Fitting a nanobody around a phenylalanine

On a loop of an actinomycete molybdopterin-binding oxidoreductase, just after an arginine and a proline, sits a phenylalanine that our starting nanobody surrounds with alanines and tyrosines. The structures and outcomes described here are a model's predictions, plausible but untested by experiment.

Target, possibly a single domain: MRRSWAQRAPVKTQSRIDTPRPFSQRPAGPVAVAGVAWAQHRGIARVEVRADGGPWREARLGAADGVDTWRHWMWPWEAPPGRHTLEVRATDGRGEVQPERRTGTLPDGATGWHSVTVDVRA

Starting nanobody: QVQLQESGGGLVQAGGSLRLSCAASAAGLRIYAMGWYRQAPGKERAAAAAAYSDGSTNAADSVKGRFTISRDNAKNTVYLQMNSLKPEDTAVYYCAAYAGSGGYREYWGQGTQVTVSS

The two are predicted to dock like this:
Amino acid sequence: MRRSWAQRAPVKTQSRIDTPRPFSQRPAGPVAVAGVAWAQHRGIARVEVRADGGPWREARLGAADGVDTWRHWMWPWEAPPGRHTLEVRATDGRGEVQPERRTGTLPDGATGWHSVTVDVRA
Amino acid sequence: QVQLQESGGGLVQAGGSLRLSCAASAAGLRIYAMGWYRQAPGKERAAAAAAYSDGSTNAADSVKGRFTISRDNAKNTVYLQMNSLKPEDTAVYYCAAYAGSGGYREYWGQGTQVTVSS
């Protein structure tokens, strides 16, 4: 029996990197960066990914099954050797982009960008 | 907010064993992944082993077969059993967790020293 520690239940616009997973170590070269995004009742218009604070790049969105379902996305990344921080942000169907900063005193409830650290071998 | 409490580090002879633990104070938060990074002297921090919410695990090639990660279903705790330790395993081991209620954040422990003498 698998144990699940996490299940998303977002109220605000959310985005998440699922691959590469945290703690993974990957060879240099092409990496399919992928995950999900969600905006309850508004849908997802765009998902963008960046590495190491660089320019935002548009990810490819999967098919929509309606505005209340998770949108899958993928961004092909040519990963150089080293440690990198990947970030993702989503734009909802009304054109509003996820803010960078956390809101309120509950950081885990913020709509800010998600990040993952990736170790890339030469 | 998640706080991580690490324990189990120390000094051990090569060939010996240590068990690290990391407990998350995250009642009500969802944990996607927990595990350890390590940073050896003069090296960059690198992933060692991790457990994920889908029940899978991962381990770096350099520790596969020697390190085993496991979980306590009730306590938001992971354990790293480190067997057949080598001097190359000497590092600060940092527990990390990815957790949250509406999005996932990365949380880090303070680190515990593991020293393997020859």
């Amino acid at each position: 029996m698998r144990r699940s520690w996490a299940q998303r239940a977002p109220v605000k616009t959310q985005s998440r990197i699922d691959t590469p997973r945290p703690f993974s170590q990957r060879p240099a070269g092409p990496v399919a960066v992928a995950g999900v995004a969600w905006a309850q009742h508004r849908g997802i218009a765009r998902v963008e990914v960046r590495a190491d604070g660089g320019p935002w790049r548009e990810a490819r969105l999967g098919a929509a099954d309606g505005v209340d379902t998770w949108r899958h996305w993928m961004w092909p990344w040519e990963a150089p050797p080293g440690r990198h921080t990947l970030e993702v942000r989503a734009t909802d169907g009304r054109g509003e982009v996820q803010p960078e900063r956390r809101t309120g005193t509950l950081p885990d409830g913020a709509t800010g960008w998600h990040s993952v650290t990736v170790d890339v071998r030469a | 907010q998640v706080q991580l409490q690490e324990s189990g580090g120390g000094l051990v002879q090569a060939g010996g064993s240590l068990r690290l633990s990391c407990a998350a104070s995250a009642a009500g938060l969802r944990i996607y992944a927990m595990g350890w990074y390590r940073q050896a002297p003069g090296k960059e921090r690198a992933a060692a082993a991790a457990a994920y919410s889908d029940g899978s695990t991962n381990a770096a090639d350099s520790v596969k077969g020697r390190f085993t990660i496991s979980r306590d279903n009730a306590k938001n705790t992971v354990y790293l059993q480190m067997n057949s330790l080598k001097p190359e395993d000497t590092a600060v081991y940092y527990c990390a967790a990815y957790a949250g209620s509406g999005g996932y954040r990365e949380y880090w422990g303070q680190g515990t020293q593991v020293t393997v003498s020859s």

Numbering is sequential along each chain, and CDR1 to CDR3 are the nanobody's binding loops. The phenylalanine is the target's Phe23. Each candidate is made from, and compared with, the best so far, called the working design. Replaced residues always belong to the binder.

Problem: In CDR3, Tyr98 rests against target Pro22 and Phe23, Ser101 has no steady partner, and Glu106 grazes target Thr117. What do Y98E, S101G and E106F do?

Solution: The candidate is a far poorer predicted binder, with no reliable pose. A charge beside the nonpolar Phe23 may be costly, but the replacements cannot be judged separately.

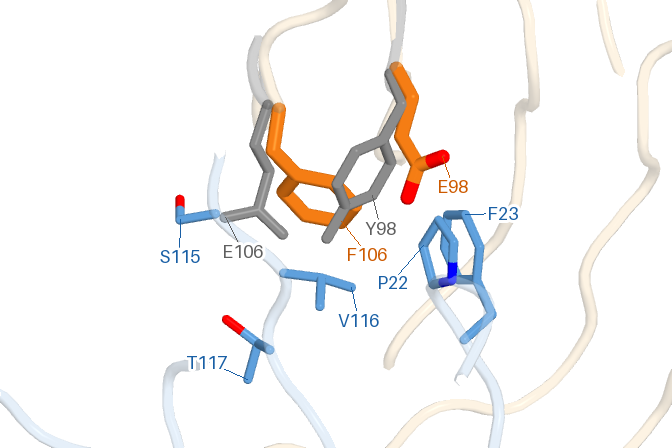
Y98E and E106F overlaid near target Pro22, Phe23 and Thr117, with old side chains gray, new ones orange and target residues blue. Each close-up shows one of several predicted models, with close polar atoms joined by dashes; the text follows the consensus of the predictions, so the two can differ.

Problem: What if the unpartnered Ser101 takes a large ring, S101Y?

Solution: Predicted affinity holds level. The pose shifts, but tyrosine finds no lasting contact either.

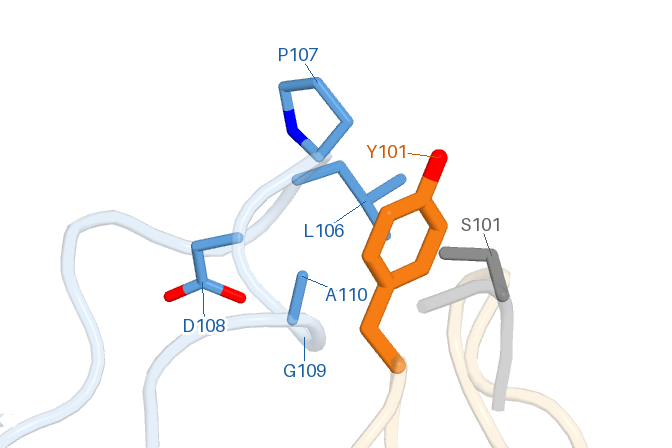
S101Y near target Leu106 through Ala110.

Problem: CDR3's Tyr104 lies against target His114. How does Y104E fare?

Solution: Little change in affinity is expected. The binder shifts and the glutamate only brushes target Ser115, suggesting that the ring contributes little here.

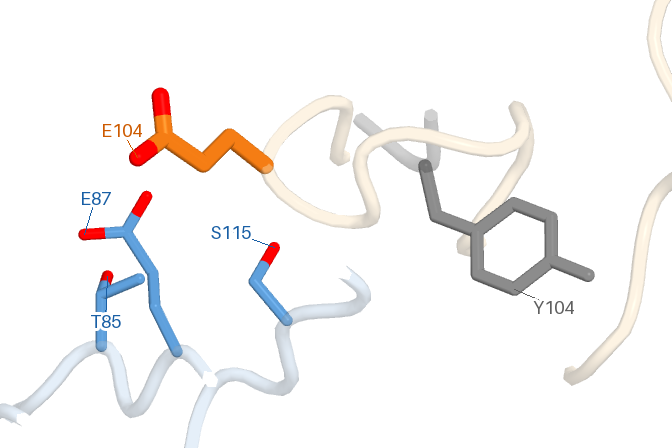
Y104E with target Thr85, Glu87 and Ser115, the old binder overlaid.

Problem: CDR2's Tyr52 leans on target Arg21 and hydrogen bonds to the backbone of Pro22. What happens with Y52W?

Solution: This is a poorer predicted binder, and the model cannot place it confidently. Tryptophan is bulkier and lacks the hydroxyl that probably makes that bond.

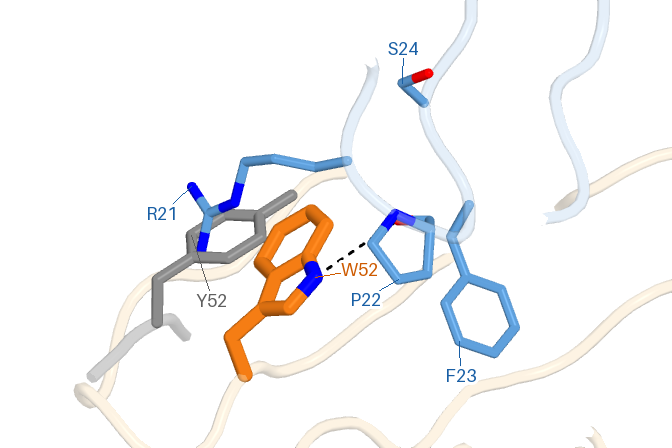
Y52W beside target Arg21 through Ser24.

Problem: CDR2's Asp54 forms a salt bridge with target Arg21, Tyr104 meets His114, and CDR3's Tyr107 grazes target Asp108. What about D54E, Y104S and Y107N?

Solution: Predicted binding is about the same. In a shifted pose, Glu54 keeps the bridge, Ser104 skims target His114 and Ser115, and Asn107 has no steady partner. Arg21 seems to accept either acid.

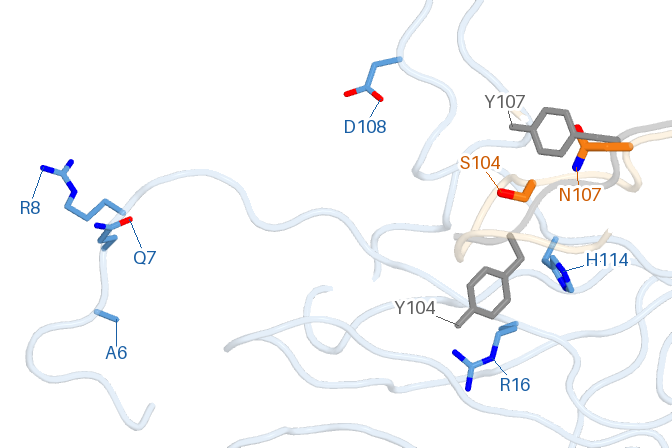
Y104S and Y107N near target Arg16, Asp108 and His114.

Problem: Tyr52 touches target Arg21 and Pro22. What does Y52R bring?

Solution: It is expected to reduce affinity sharply, and no dependable pose emerges. It probably gives up the ring's fit while setting a positive charge against Arg21.

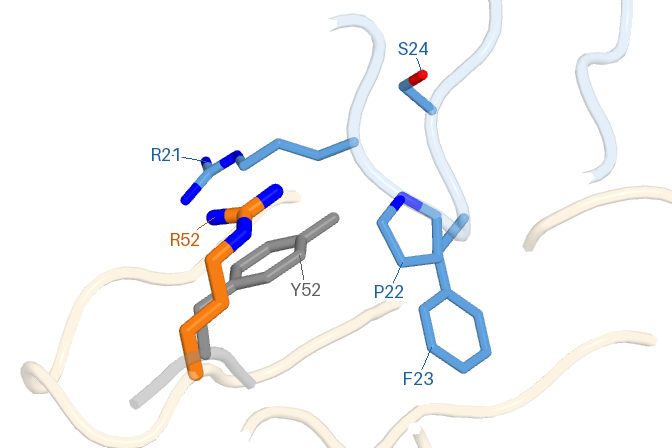
Y52R overlaid beside target Arg21 through Ser24.

Problem: CDR1's Tyr32 has no regular contact, Asp54 pairs with target Arg21, and Tyr98 covers Pro22 and Phe23. How do Y32Q, D54S and Y98F perform?

Solution: They give a much poorer predicted binder with an uncertain pose. Removing the acid facing Arg21 is one plausible cause.

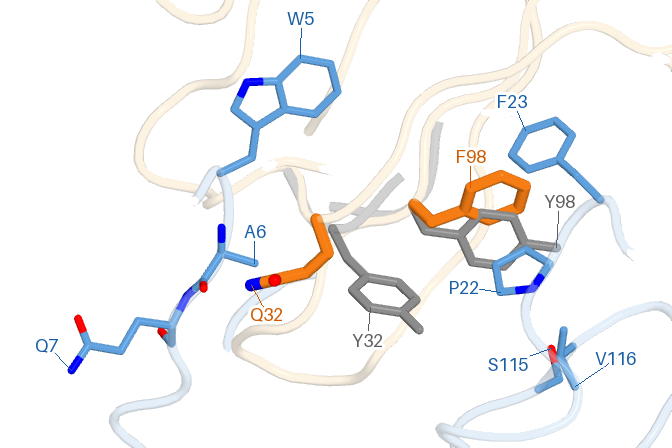
Y98F and Y32Q overlaid near target Pro22, Phe23 and Ser115.

Problem: Ser101 still lacks a partner. What does S101G do alone?

Solution: Expected affinity barely moves. The pose shifts and glycine just reaches target Gly109, so this position appears tolerant.

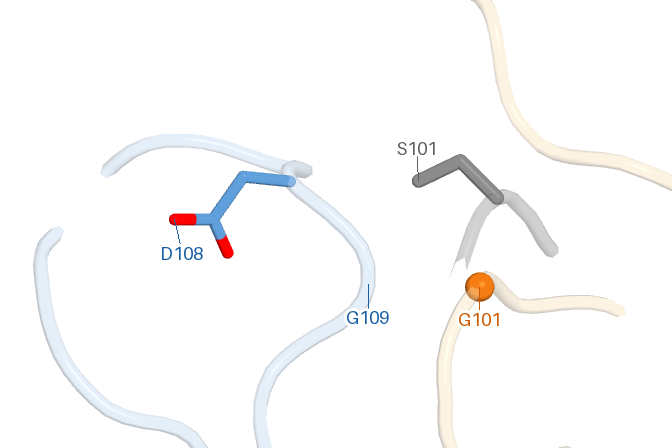
S101G near target Asp108 and Gly109.

Problem: Tyr52 and CDR2's Asn58 hydrogen bond to the backbones of target Pro22 and Phe23 respectively, and Tyr104 meets His114. What follows from Y52T, N58K and Y104E?

Solution: A large reduction in affinity is expected, and no pose is convincing. Y104E alone is neutral, which points toward the CDR2 replacements. The starting sequence remains the working design.

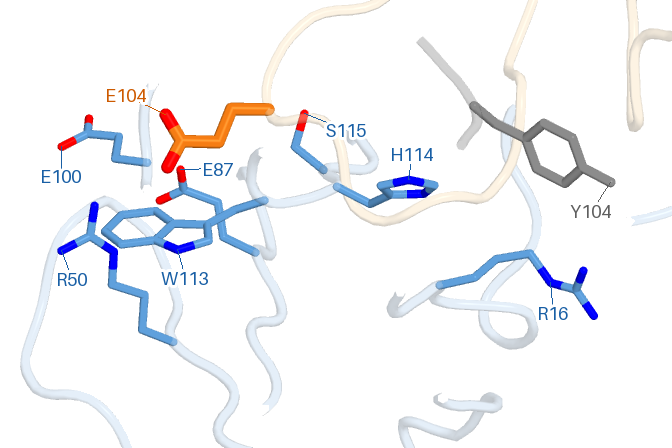
Y104E overlaid near target Arg16, His114 and Ser115.

Problem: Tyr32 and Ser101 are unpartnered, while Tyr98 sits on target Pro22 and Phe23. What is the effect of Y32E, Y98N and S101Y?

Solution: The result is a far better predicted binder and becomes the working design. In a new pose, Glu32 forms a salt bridge with target Arg21. Asn98 keeps the packing and hydrogen bonds to target Ser115's backbone, while Tyr101 grazes target Arg102. The binder's Tyr104 pairs backbones with Ser115, its framework Tyr37 hydrogen bonds to target Asp119, and its Ala47 trades packing on Phe23 for Asp119. The binder seems to grip the target's strand more firmly, though no replacement can take sole credit.

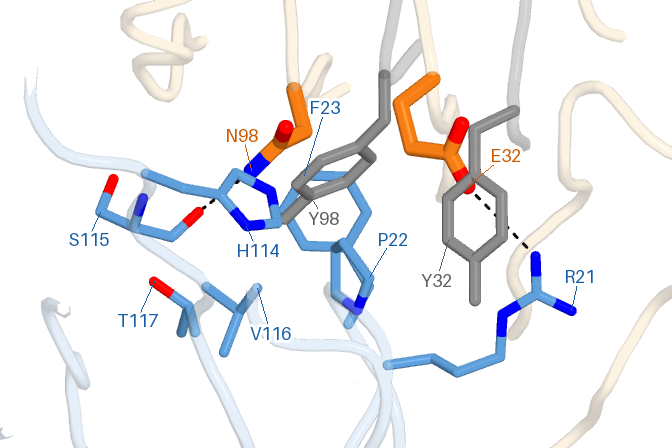
Y98N and Y32E with target Arg21, Pro22, Phe23 and Ser115.

Problem: CDR1's Met34 grazes target Phe23, while Asp54 and CDR2's Ser56 both engage Arg21. What do M34F, D54Y and S56D change?

Solution: Predicted affinity is essentially unchanged, so the working design stays. Phe34 still only grazes Phe23 and Tyr54 loses contact, but Asp56 takes over the salt bridge, probably compensating.

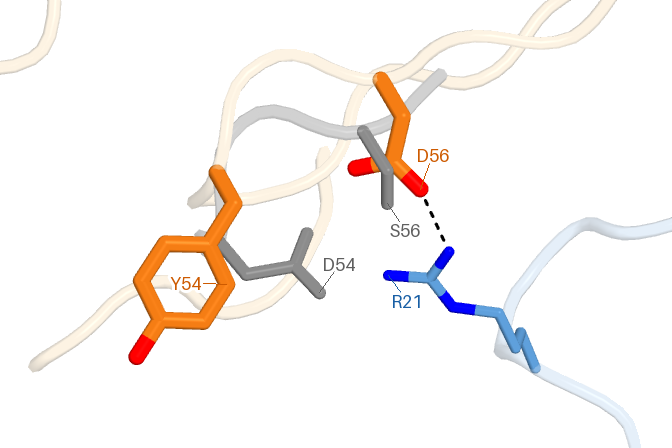
S56D and D54Y with target Arg21.

Problem: Tyr104 now rests on target His114 and pairs backbones with Ser115. What does Y104E do in this setting?

Solution: It is expected to enhance affinity and is carried forward. Glu104 forms a salt bridge with target Arg102. The same replacement is neutral in the starting design, so the new pose probably supplies its partner.

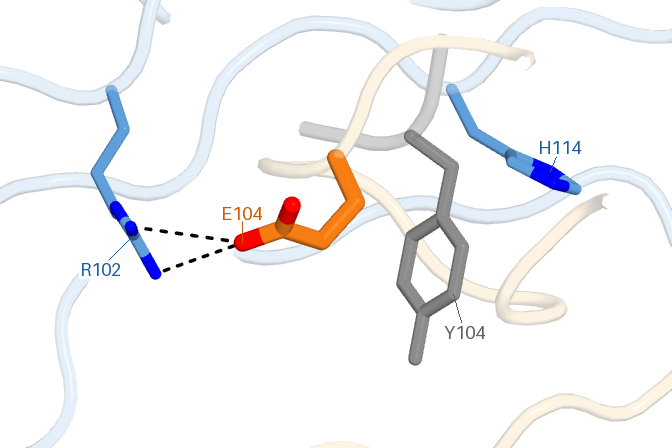
Y104E with target Arg102 and His114.

Problem: CDR1's Leu29 has no steady partner. Asn98 packs against target Pro22 and Phe23 and hydrogen bonds to His114 and Ser115. Glu106 lies against target Phe23, Val116 and Thr117, hydrogen bonding to the last. What about L29F, N98D and E106A?

Solution: Together they make a poorer predicted binder. Phe29 reaches target Leu106, Ala106 keeps only Phe23, and Asp98 still packs but loses its hydrogen bonds. The binder's Arg105 also nears target Arg50, a like charge. Any of these changes might contribute.

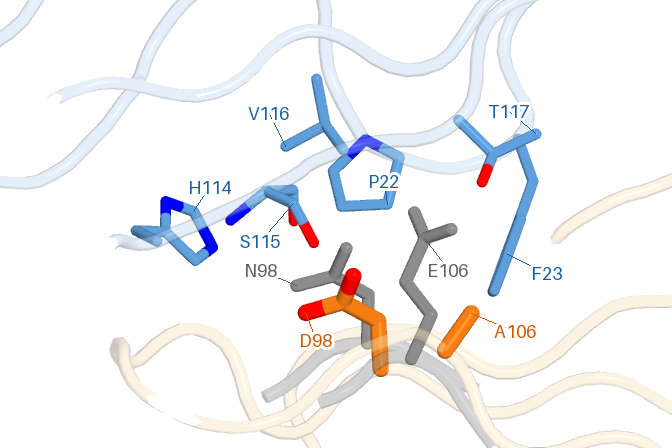
N98D and E106A with target Phe23 and His114 through Thr117.

Problem: With Glu106 on target Phe23, Val116 and Thr117, what does E106A do by itself?

Solution: This is a better predicted binder and the new working design. Ala106 touches only Phe23, while Glu104 gains packing on target His114 and a backbone hydrogen bond to Ser115. The binder's Arg30 comes near the like-charged target Arg16. Removing a charge beside Phe23 plausibly outweighs the lost bonds, and the previous setback likely comes from L29F or N98D.

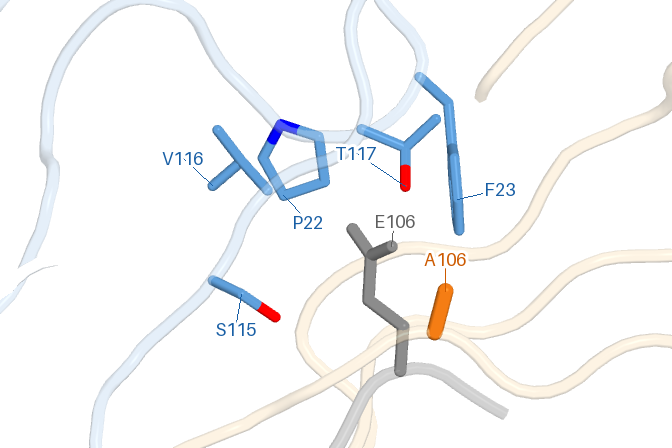
E106A with target Phe23, Val116 and Thr117.

Problem: Glu32 and Glu104 now both bridge to target Arg16 and touch His114, and Asn98 spans Pro22, Phe23 and Ser115. How do E32D, N98R and E104Y fare?

Solution: Expected affinity falls steeply. Arg98 keeps the old contacts and adds His114, and Tyr104 keeps its backbone bonds, but the shorter Asp32 has no steady partner. Leaving Arg16 without these acids is a likely cause.

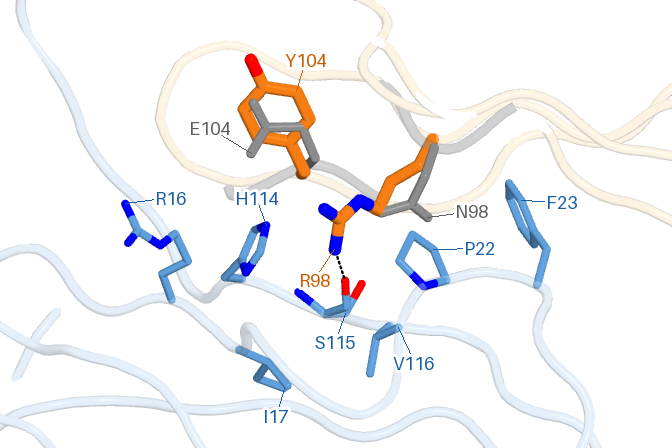
N98R and E104Y with target Arg16, Phe23, His114 and Ser115.

Problem: In CDR3, Tyr101 brushes target Arg102 and Thr111, Gly102 brushes Thr111, and Arg105 brushes Ser115. What comes of Y101Q, G102T and R105Q?

Solution: They are expected to reduce affinity. Gln101 hydrogen bonds to the backbones of target Ser15 and Gly112, Thr102 makes only glancing contacts, and Gln105 meets target Thr85. However, Glu32 loses target Arg16 and Pro22, which may outweigh these additions.

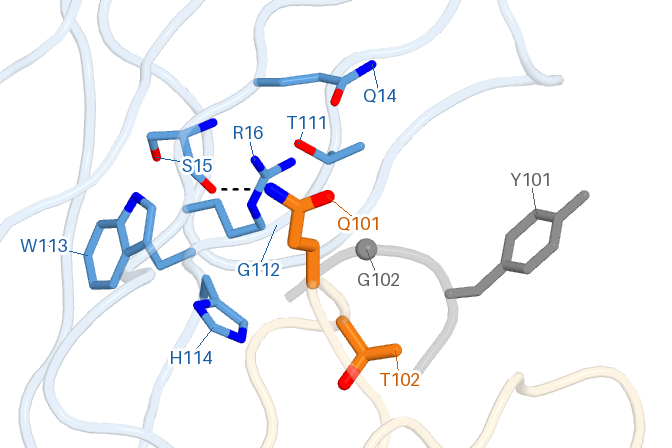
Y101Q and G102T with target Ser15, Thr111 and Gly112, the old binder overlaid.

Problem: Tyr52 lies across target Arg21 and Pro22, bonding to the latter's backbone. What does Y52S do?

Solution: The candidate is a far poorer predicted binder. Serine hydrogen bonds to Arg21 but loses the packing and the backbone bond. A hydroxyl apparently needs the ring's reach and surface here.

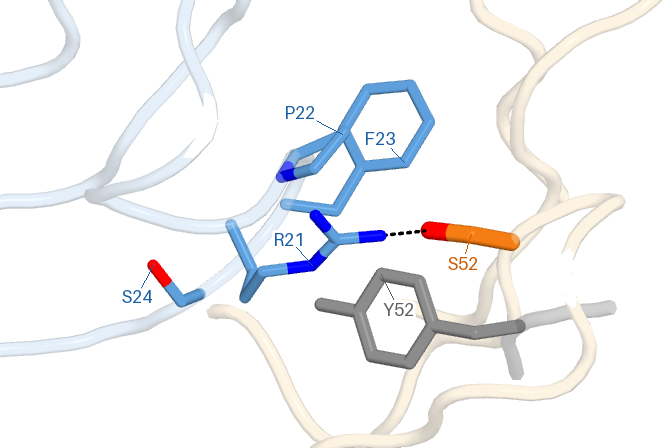
Y52S beside target Arg21 through Ser24.

Problem: Asn98 links target Pro22, Phe23 and Ser115, CDR3's Gly103 skims target Thr111 through His114, and Ala106 touches Phe23. What about N98S, G103H and A106P?

Solution: A large loss of affinity is predicted. In a shifted pose, His103 hydrogen bonds to target Glu100 and Pro106 adds Thr117, but Ser98 keeps only Phe23 and Glu32 loses Arg16 and Pro22. New backbone bonds from CDR3 apparently cannot compensate.

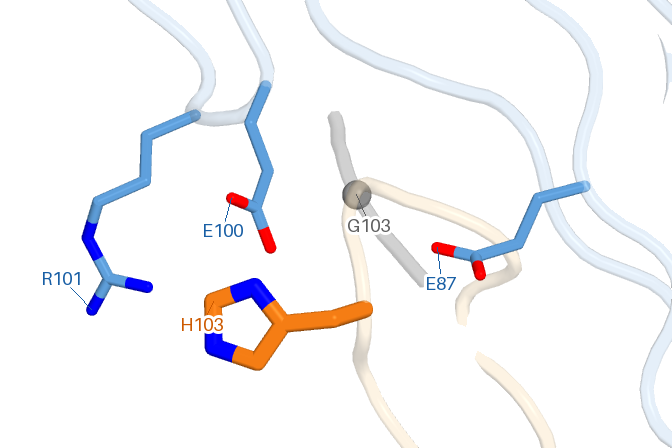
G103H with target Glu87, Glu100 and Arg101, the old binder overlaid.

Problem: CDR1's Arg30 sits near target Arg16, Asn98 bonds to Ser115, and Glu104 engages Arg16, His114 and Ser115. What do R30S, N98D and E104Y do?

Solution: They yield a much poorer predicted binder. Ser30 leaves the like-charge contact, but Asp98 loses Ser115, Tyr104 packs only on target Arg102, and Glu32 switches from Arg16 to Arg21. The lost hold on the strand probably outweighs any relief.

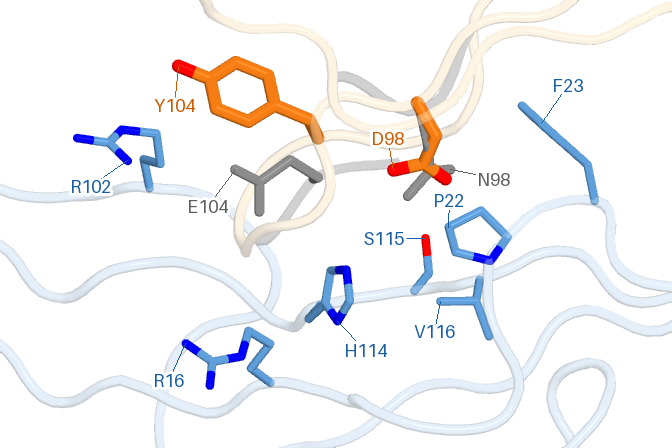
N98D and E104Y with target Arg16, Arg102 and Ser115.

The best design overall carries Y32E, Y98N, S101Y, Y104E and E106A. It is a far better predicted binder than the start, with a confidently modelled interface.

Final nanobody: QVQLQESGGGLVQAGGSLRLSCAASAAGLRIEAMGWYRQAPGKERAAAAAAYSDGSTNAADSVKGRFTISRDNAKNTVYLQMNSLKPEDTAVYYCAANAGYGGERAYWGQGTQVTVSS

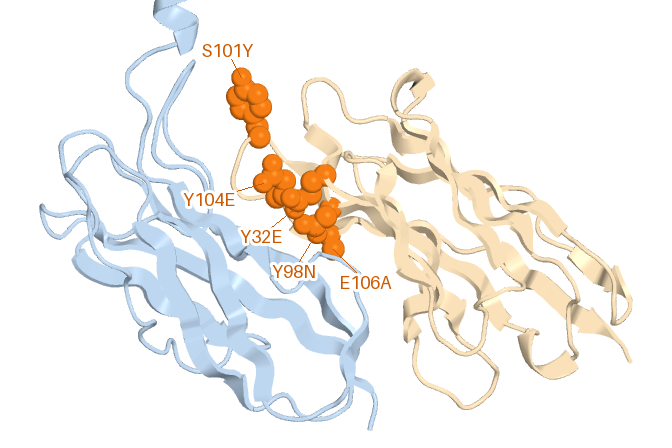
The final complex, target pale blue and binder pale orange, with side chains that differ from the start as orange spheres.

The predictions favor uncharged side chains around the target's Phe23: the binder's Ala33, Ala50, Ala96 and Ala106, with Tyr37 and Asn98. Asn98 also reaches the backbone of target Ser115. Every candidate replacing it does worse, though always alongside other changes. Tyr52 has firmer support, since tryptophan, arginine and serine each lower predicted affinity alone.

The target's arginines favor acids. Arg21 is served by one at binder position 54 or 56, and Arg16 by glutamates at 32 and 104, although their modelled partners vary between candidates. Glu104 also pairs backbones with target Ser115, while the framework's Tyr37 and Ala47 hold target Asp119. Binder position 101 appears forgiving.

The predictions argue against replacing Tyr52, putting charges beside Phe23, and adding peripheral CDR3 contacts at the expense of the salt bridges to Arg16.